# Reading an antibody interface with a Natrinema DUF2249 protein

The target is a DUF2249 domain-containing protein from Natrinema, possibly a single domain of it.

Target sequence: MQSPASIVDRTDAPDDRQTETIDVRSAGPPEPLQRTLETLVDLPDETVLVQRNDRVPQFLFPKLDDRGYSYETVERDDDVVTVIWRV

The binder is an antibody Fv, starting as: VH: QVQLVQSGAEVKKPGASVKVSCKAFGYTFTKLIIHWVRQAPGQGLEWVGWIIPSSGITNYAQKFQGRVTMTRDTSISTAYMELSRLRSDDTAVYYCARQNLSIGAFDIWGQGTMVTVSS VL: DIQMTQSPSSVSASVGDRVTIACRASESISSRLNWYQQRPGKAPQLLIYAASSLHSGVPSRFSGSGSGTDFTLTINSLQPEDFATYYCQQFYSEPWTFGGGTKLEIK

Predicted structure:
Amino acid sequence: MQSPASIVDRTDAPDDRQTETIDVRSAGPPEPLQRTLETLVDLPDETVLVQRNDRVPQFLFPKLDDRGYSYETVERDDDVVTVIWRV
Amino acid sequence: QVQLVQSGAEVKKPGASVKVSCKAFGYTFTKLIIHWVRQAPGQGLEWVGWIIPSSGITNYAQKFQGRVTMTRDTSISTAYMELSRLRSDDTAVYYCARQNLSIGAFDIWGQGTMVTVSS
Amino acid sequence: DIQMTQSPSSVSASVGDRVTIACRASESISSRLNWYQQRPGKAPQLLIYAASSLHSGVPSRFSGSGSGTDFTLTINSLQPEDFATYYCQQFYSEPWTFGGGTKLEIK
């Protein structure tokens, strides 16, 4: 399993920040959405959030746009990772 | 004691609207998701939709899109479901239920609110 | 939408019997299946979550098994309070869907 810092390097996210990871692969909707948004409320602006999911989190993207976050999704063999940050 | 307490039974005419309340006790209302599920007399359970109380974000089953509105008032730990343009096949018991995030299941249900739609 | 098919729709049994109820999903839902019990005139109550995990306070005579598309609820040594309707429910994807129910009646 690659580290969160390793997956961040495959995106346009800043690679010199702290990372925090949440794993929502076992969760049913809308739990992944709620956990991600709640985590972001308390997240320091300089910290990158890495979400591990079993699918592309389509409903999350408009909510991130509304809140001014940048994000990028990487699909892997065993998960779908969305990296979320503020510019 | 953790519980969800719903408003009382309603009798409505076709074309009217109904608003059912669901008050949460014994847990932090904004931490868990509220679902609405209905059951027509003698029938099974049908999911209506959910609301995330902290944000107010909702999602509704396709058949209720345009007729249902789910809201909440976090100051009194209460969720609401409003169903408009009622018709006779909306007659059902309407339940609220909370989704326990650690297990993904509806672990606490309200007592149900009977809504009868008749001419 | 993921359709959930329960069988049988009803079953008559005696106290002490072993009863098995089946639930089939129209596509794989992994283990994201819950079982609820509904006694007449009451709200549903959670029995089993995530296919096989027993909810707190539920008697051990209840058990669940399965993954993918085929799931089973088993009641060993049926008790008088077990006469109720049982519903499966998937929580894999929206819309959340329930099985049609299995009514368990006393013989």

Numbering runs sequentially along each chain shown, without a standard antibody scheme. The target's site includes a loop from R25 to P30, helical residues E31, L33, Q34, L37 and E38, another loop bearing D54 and R55, and helical residues F59, K63 and R67.

None of these antibodies has been made or assayed; all structures and outcomes are predictions. Each variant is built on, and compared with, the incumbent, the best design so far.

## 1. Heavy-chain Q99L / light-chain S93M

This variant comes out far behind the starting design in the prediction. Heavy-chain Q99 in CDR-H3 grazes target G28, P29 and P30, while light-chain S93 in CDR-L3 brushes target P29 and R55. Both become hydrophobic, which may suit the loop's polar backbone poorly. The variant cannot be placed reliably, however, and neither change can be blamed alone.

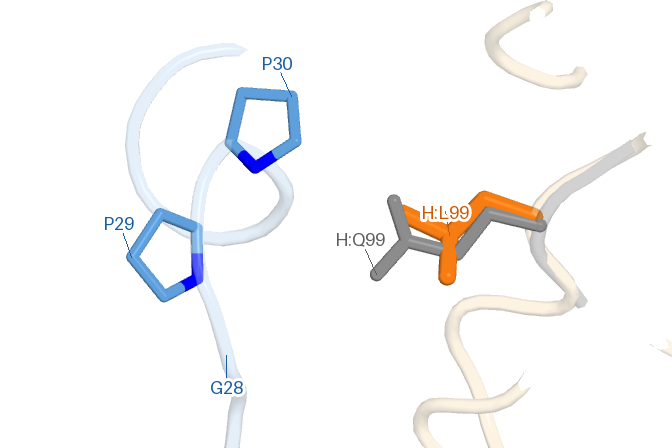
Heavy-chain Q99L laid onto the earlier pose near target G28, P29 and P30, with the old side chain gray, the new one orange and target residues blue. The close-ups each come from a single predicted structure, whose polar contacts are dashed; some don't hold up in repeat predictions, and the text doesn't count them.

## 2. Heavy-chain G104N / light-chain F91G

Predicted binding is greatly improved, and this variant becomes the incumbent. Heavy-chain N104 in CDR-H3 just reaches target G28, where glycine makes no lasting contact. Light-chain F91 rests against that same G28, whereas its replacement only skims G28 and P29. Light-chain R32 also loses contact with target S26.

Removing a ring and adding a small polar side chain may let the target loop settle better, but the contacts do not explain so large a gain or show which change supplies it.

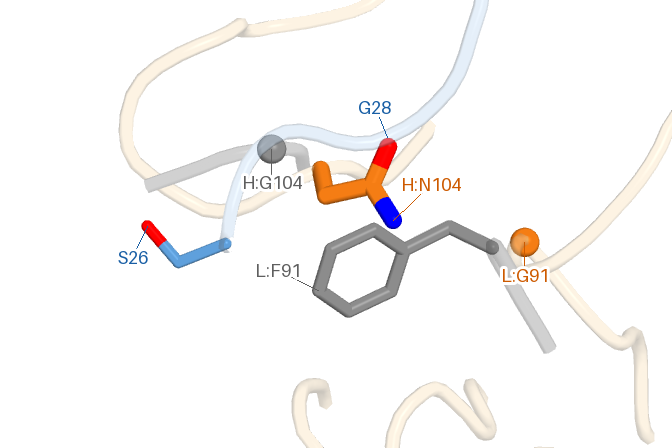
Light-chain F91G and heavy-chain G104N beside target S26 and G28.

## 3. Heavy-chain I52N

Predicted binding is sharply reduced. Heavy-chain I52, in CDR-H2, nestles against target P30, L33 and Q34, where the loop meets the helix. Asparagine is similar in size but polar, and the variant has no dependable placement. A likely reading is that this patch needs a hydrophobic partner.

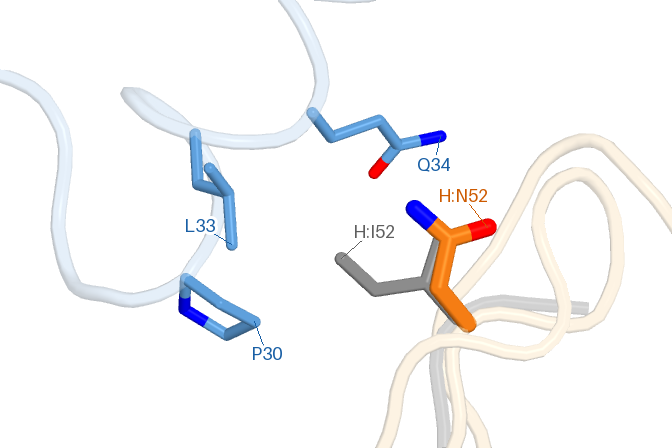
Heavy-chain I52N laid onto the earlier pose, with target P30, L33 and Q34.

## 4. Light-chain R32Y/G91S

The pair comes out well behind in the prediction. Light-chain R32, in CDR-L1, hydrogen-bonds to the backbone of target R25 and A27 and forms a salt bridge with target D54, despite the target's positive R55 nearby. Tyrosine cannot supply that charge, and serine at light-chain 91 adds a hydroxyl where glycine skims the loop. Losing arginine is a plausible cause, but the changes are coupled and the new geometry is uncertain.

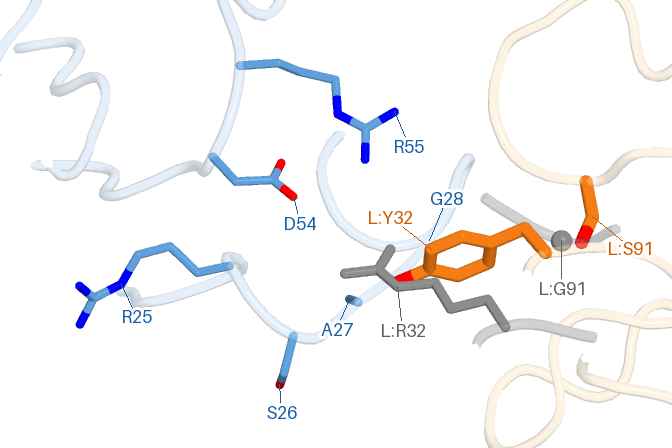
Light-chain R32Y/G91S with target R25 through G28, D54 and R55.

## 5. Heavy-chain N104T

With this change, predicted binding is reduced. Threonine sits more firmly against target G28 than asparagine does, so closer contact need not be better. Its branching near the backbone may fit less comfortably, or its hydroxyl may substitute poorly for the amide. The incumbent keeps asparagine.

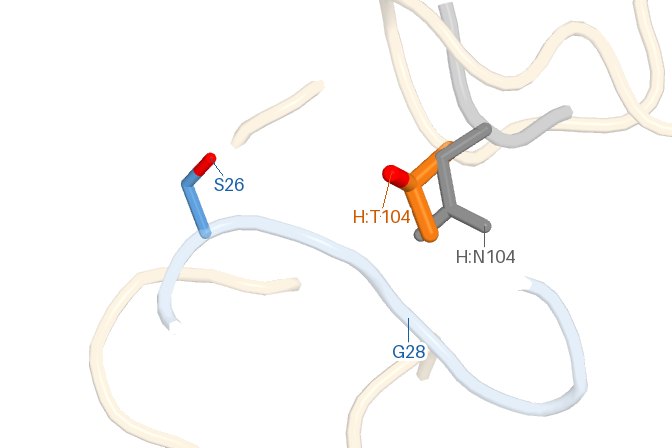
Heavy-chain N104T near target S26 and G28.

## 6. Heavy-chain S55L / light-chain S30G

This variant comes out ahead in the prediction, and both changes are carried forward. Heavy-chain S55 has no consistent partner, but leucine reaches L37 on the target helix. Light-chain position 30 stays out of contact either way. Burying leucine against leucine is the more visible explanation, although the glycine could contribute through the shape of CDR-L1.

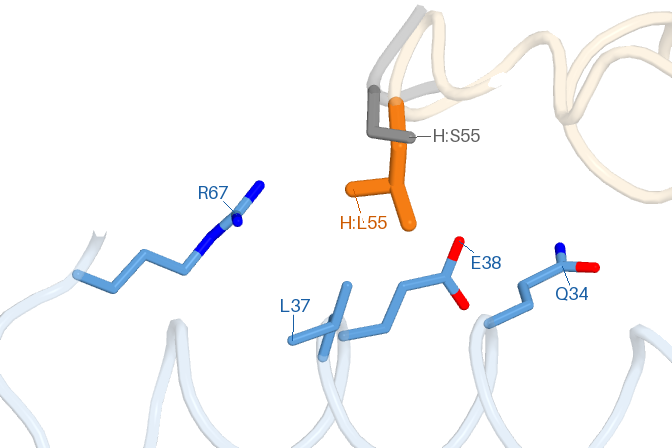
Heavy-chain S55L with target Q34, L37, E38 and R67.

## 7. Heavy-chain W50M/N104R

Predicted binding is greatly reduced. Methionine keeps the contact that heavy-chain W50 makes with target P30, but lacks the flat aromatic face that suits a proline ring. Heavy-chain R104 trades a light touch on target G28 for a hydrogen bond to the S26 backbone and contact with A27.

Light-chain W96 gains contact with target P29, while light-chain R32 loses its bond to target A27. The arginines may compete for the loop, though that cost cannot be separated from losing tryptophan.

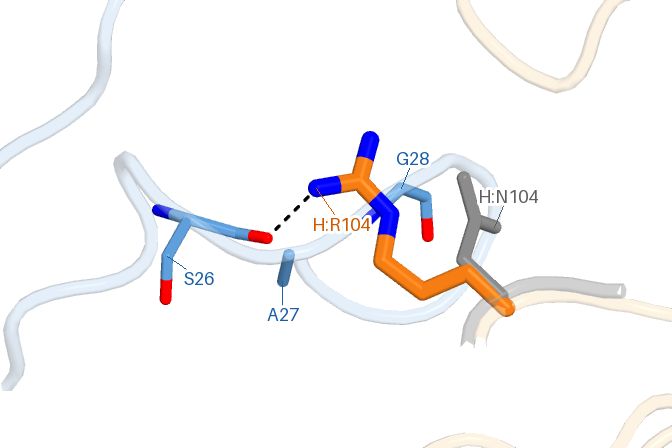
Heavy-chain N104R beside target S26, A27 and G28.

## 8. Heavy-chain I52Q

The prediction puts this variant far behind. Glutamine still meets target Q34 and adds a hydrogen bond to E38, but gives up P30 and L33. Heavy-chain W50 picks up target L33, and heavy-chain L55 picks up target E38 and V41. Meanwhile, target P29 loses its contact with light-chain E94 and its hydrogen bond from light-chain W96. The new polar bond apparently cannot repay the loss of isoleucine's hydrophobic fit.

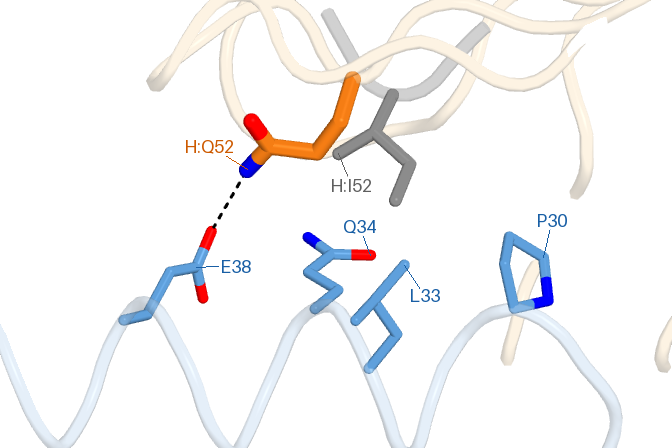
Heavy-chain I52Q with target P30, L33, Q34 and E38.

## 9. Heavy-chain W50F/L55V

Together these changes leave predicted binding much reduced. Phenylalanine still meets target P30, and valine touches target L37 and E38. Contacts also appear between heavy-chain S54 and target E38, heavy-chain I57 and target L37, and light-chain W96 and target P29.

However, light-chain R32 loses its bonds to the target backbone, and light-chain E94 leaves target P29. The smaller side chains may draw the antibody toward the helix at the loop's expense.

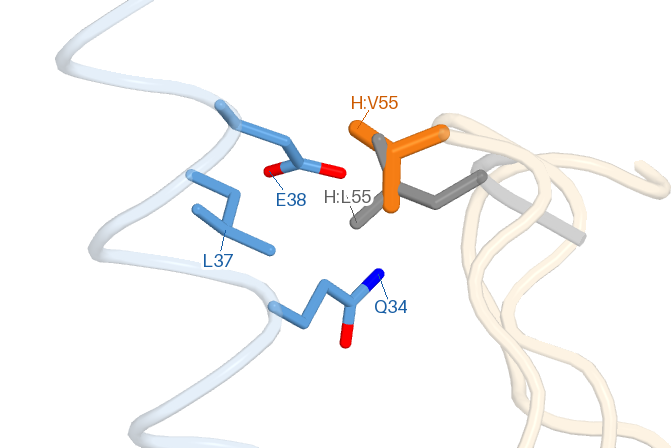
Heavy-chain L55V near target Q34, L37 and E38.

## 10. Heavy-chain I57Q / light-chain E94W

This variant falls far behind in the prediction. Heavy-chain Q57 keeps isoleucine's contact with target K63 and adds a hydrogen bond to it. Light-chain W94 extends glutamate's contact with target P29 to P30 and F59. These richer contacts do not explain the loss. Burying an amide, crowding the site or removing a negative charge could each carry a cost.

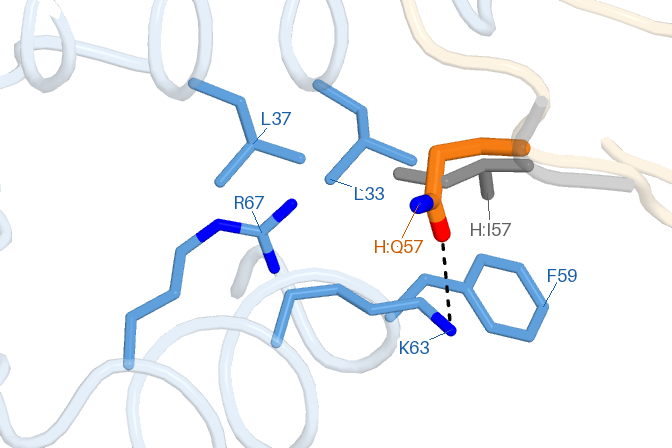
Heavy-chain I57Q among target L33, L37, F59, K63 and R67.

## 11. Heavy-chain W50M / light-chain R32I

Predicted binding is steeply reduced. Light-chain I32 no longer engages the target, forfeiting arginine's backbone bonds and its salt bridge with target D54. Heavy-chain M50 stays against target P30, and heavy-chain L55 gains target E38. Light-chain W96 now leans on target P29 without hydrogen-bonding to it. The lost polar network is a likely cost, although the methionine may share the blame.

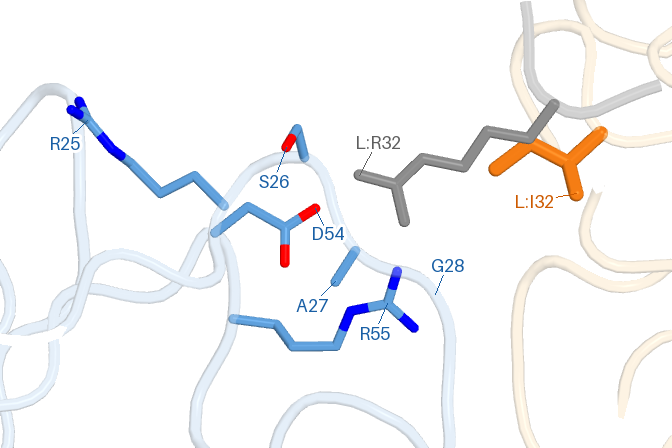
Light-chain R32I with target R25 through G28, D54 and R55.

## 12. Heavy-chain S54A

Predicted binding is essentially unchanged, and the incumbent stays. Heavy-chain S54 hydrogen-bonds to target E38, whereas alanine only brushes target Q34 and E38. The bond seems to be worth little, perhaps because water can satisfy these groups about as well.

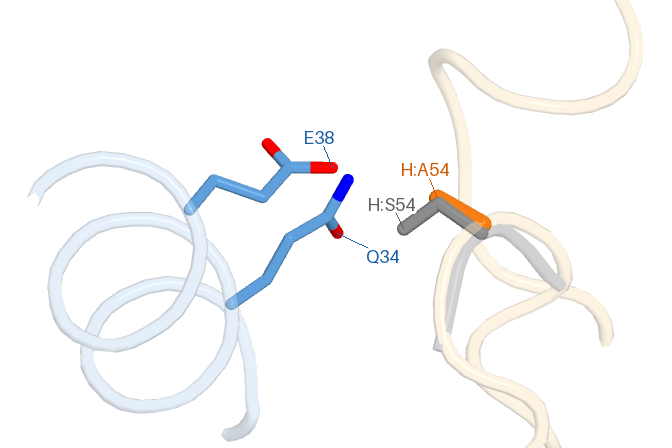
Heavy-chain S54A beside target Q34 and E38.

## 13. Light-chain G91F/W96K

The pair comes out about level in the prediction and is not kept. Light-chain F91 regains its contact with target G28, and lysine preserves tryptophan's hydrogen bond to the target P29 backbone. Heavy-chain Q99 shifts its bond from the backbone of target P29 to that of G28, which heavy-chain N104 now bonds to as well.

Phenylalanine is thus tolerated in this setting, a reason not to credit variant 2 to its removal alone.

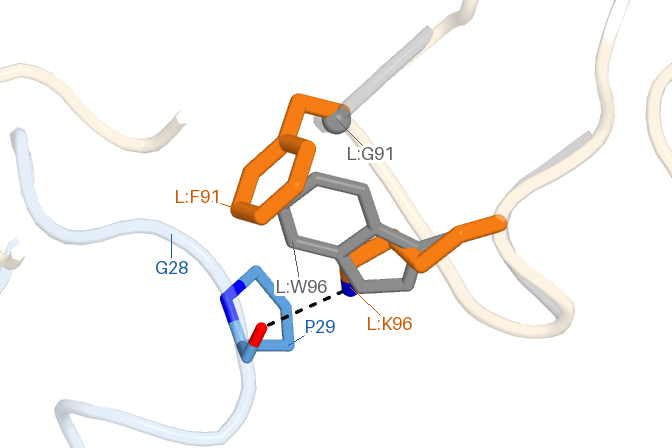
Light-chain G91F/W96K with target G28 and P29.

## 14. Heavy-chain L32Y / light-chain H55Y

These changes leave predicted binding about the same, and neither is carried forward. Neither position, in CDR-H1 and CDR-L2 respectively, holds a contact with the target before or after, which fits the result. Heavy-chain L55 gains contact with target E38 without evident benefit.

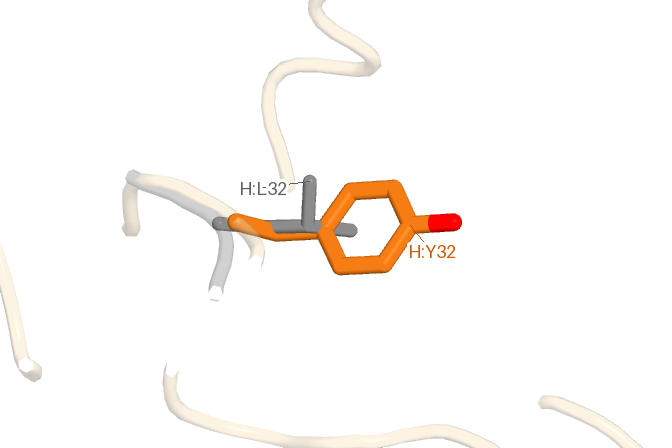
Heavy-chain L32Y, with no target residue near enough to draw.

## 15. Heavy-chain Q99Y/L101K

In the prediction, this variant comes out far behind. Heavy-chain Q99 hydrogen-bonds to the target P29 backbone, whereas tyrosine merely grazes target G28. Light-chain W96 also loses its bond to P29, resting against it instead, while heavy-chain N104 gains bonds to the backbone of target S26 and G28.

Heavy-chain K101 lies against target E31 as leucine does, with no salt bridge despite the opposite charges. Losing the bonds to target P29 may be costly, but either change could contribute.

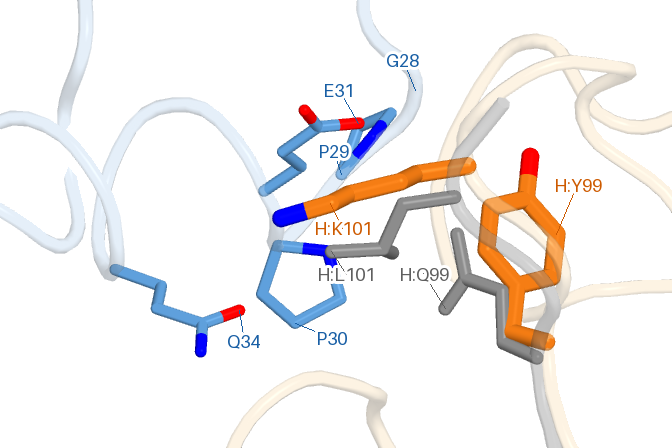
Heavy-chain Q99Y/L101K with target G28 through E31 and Q34.

## 16. Heavy-chain I52T

Predicted binding is reduced. Threonine loses isoleucine's contacts with target P30 and L33 and only just reaches Q34, while heavy-chain L55 gains target E38. The penalty is milder than with asparagine or glutamine, possibly because threonine keeps isoleucine's branched shape and a methyl group.

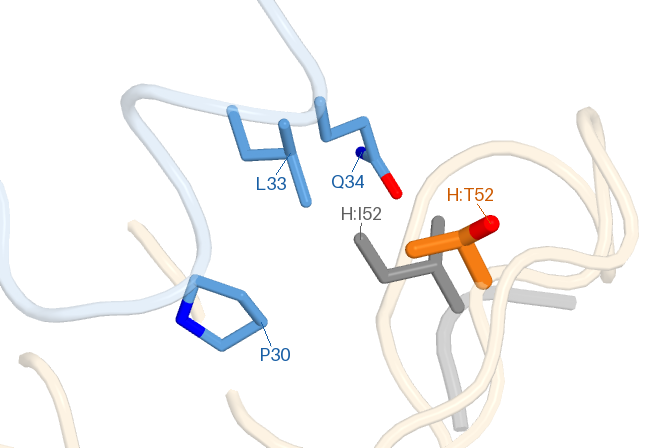
Heavy-chain I52T near target P30, L33 and Q34.

## 17. Light-chain P95N

Predicted binding is improved, making this variant the incumbent. Neither proline nor asparagine at this CDR-L3 position makes lasting contact with the target. Heavy-chain L55 gains target E38, but that also happens in level and losing variants, so the contacts leave the gain unexplained. Removing proline's backbone constraint may let CDR-L3 sit more favorably.

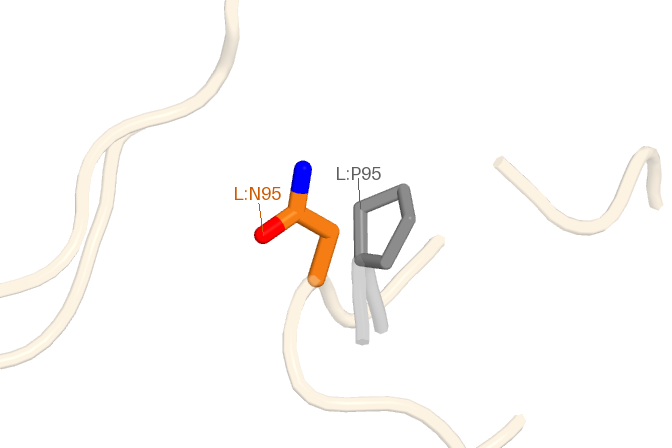
Light-chain P95N, with no target residue close enough to show.

## The resulting design and what the target wants

Variant 17 is the best overall, carrying heavy-chain S55L/G104N and light-chain S30G/F91G/P95N. It comes out far ahead of the start in the prediction, and its interface is modelled with confidence.

Final sequence: VH: QVQLVQSGAEVKKPGASVKVSCKAFGYTFTKLIIHWVRQAPGQGLEWVGWIIPSLGITNYAQKFQGRVTMTRDTSISTAYMELSRLRSDDTAVYYCARQNLSINAFDIWGQGTMVTVSS VL: DIQMTQSPSSVSASVGDRVTIACRASESIGSRLNWYQQRPGKAPQLLIYAASSLHSGVPSRFSGSGSGTDFTLTINSLQPEDFATYYCQQGYSENWTFGGGTKLEIK

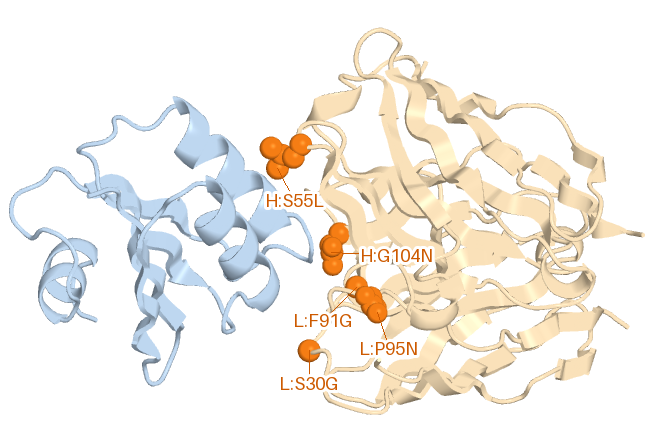
The whole final complex, with the target pale blue, the binder pale orange and side chains that differ from the start as orange spheres.

Along target P30 and the following helix, the predictions favor a hydrophobic CDR-H2. Heavy-chain I52 has the clearest support, since each polar replacement tried loses on its own. Paired changes give less direct support for a large aromatic at heavy-chain 50 against target P30, leucine at heavy-chain 55 against target L37, and aliphatic heavy-chain I57 and L101 against target K63 and E31.

Along the target loop, they favor well-placed hydrogen-bond donors, again mostly on paired evidence. Light-chain R32 links the backbone of target R25 and A27 with D54, while heavy-chain Q99 and light-chain W96 bond to the target P29 backbone. Near target G28, asparagine is preferred to threonine at heavy-chain 104. Away from direct contact, asparagine is preferred to proline at light-chain 95. Heavy-chain S54A and light-chain G91F/W96K are tolerated.

The predictions argue against making heavy-chain 52 polar, shrinking heavy-chain 50 and 55 together, and combinations that remove light-chain R32 or put bulky residues at heavy-chain 99 or 104 or light-chain 94. An added hydrogen bond or contact is not enough to improve predicted binding, especially when it loosens the hold on the target loop.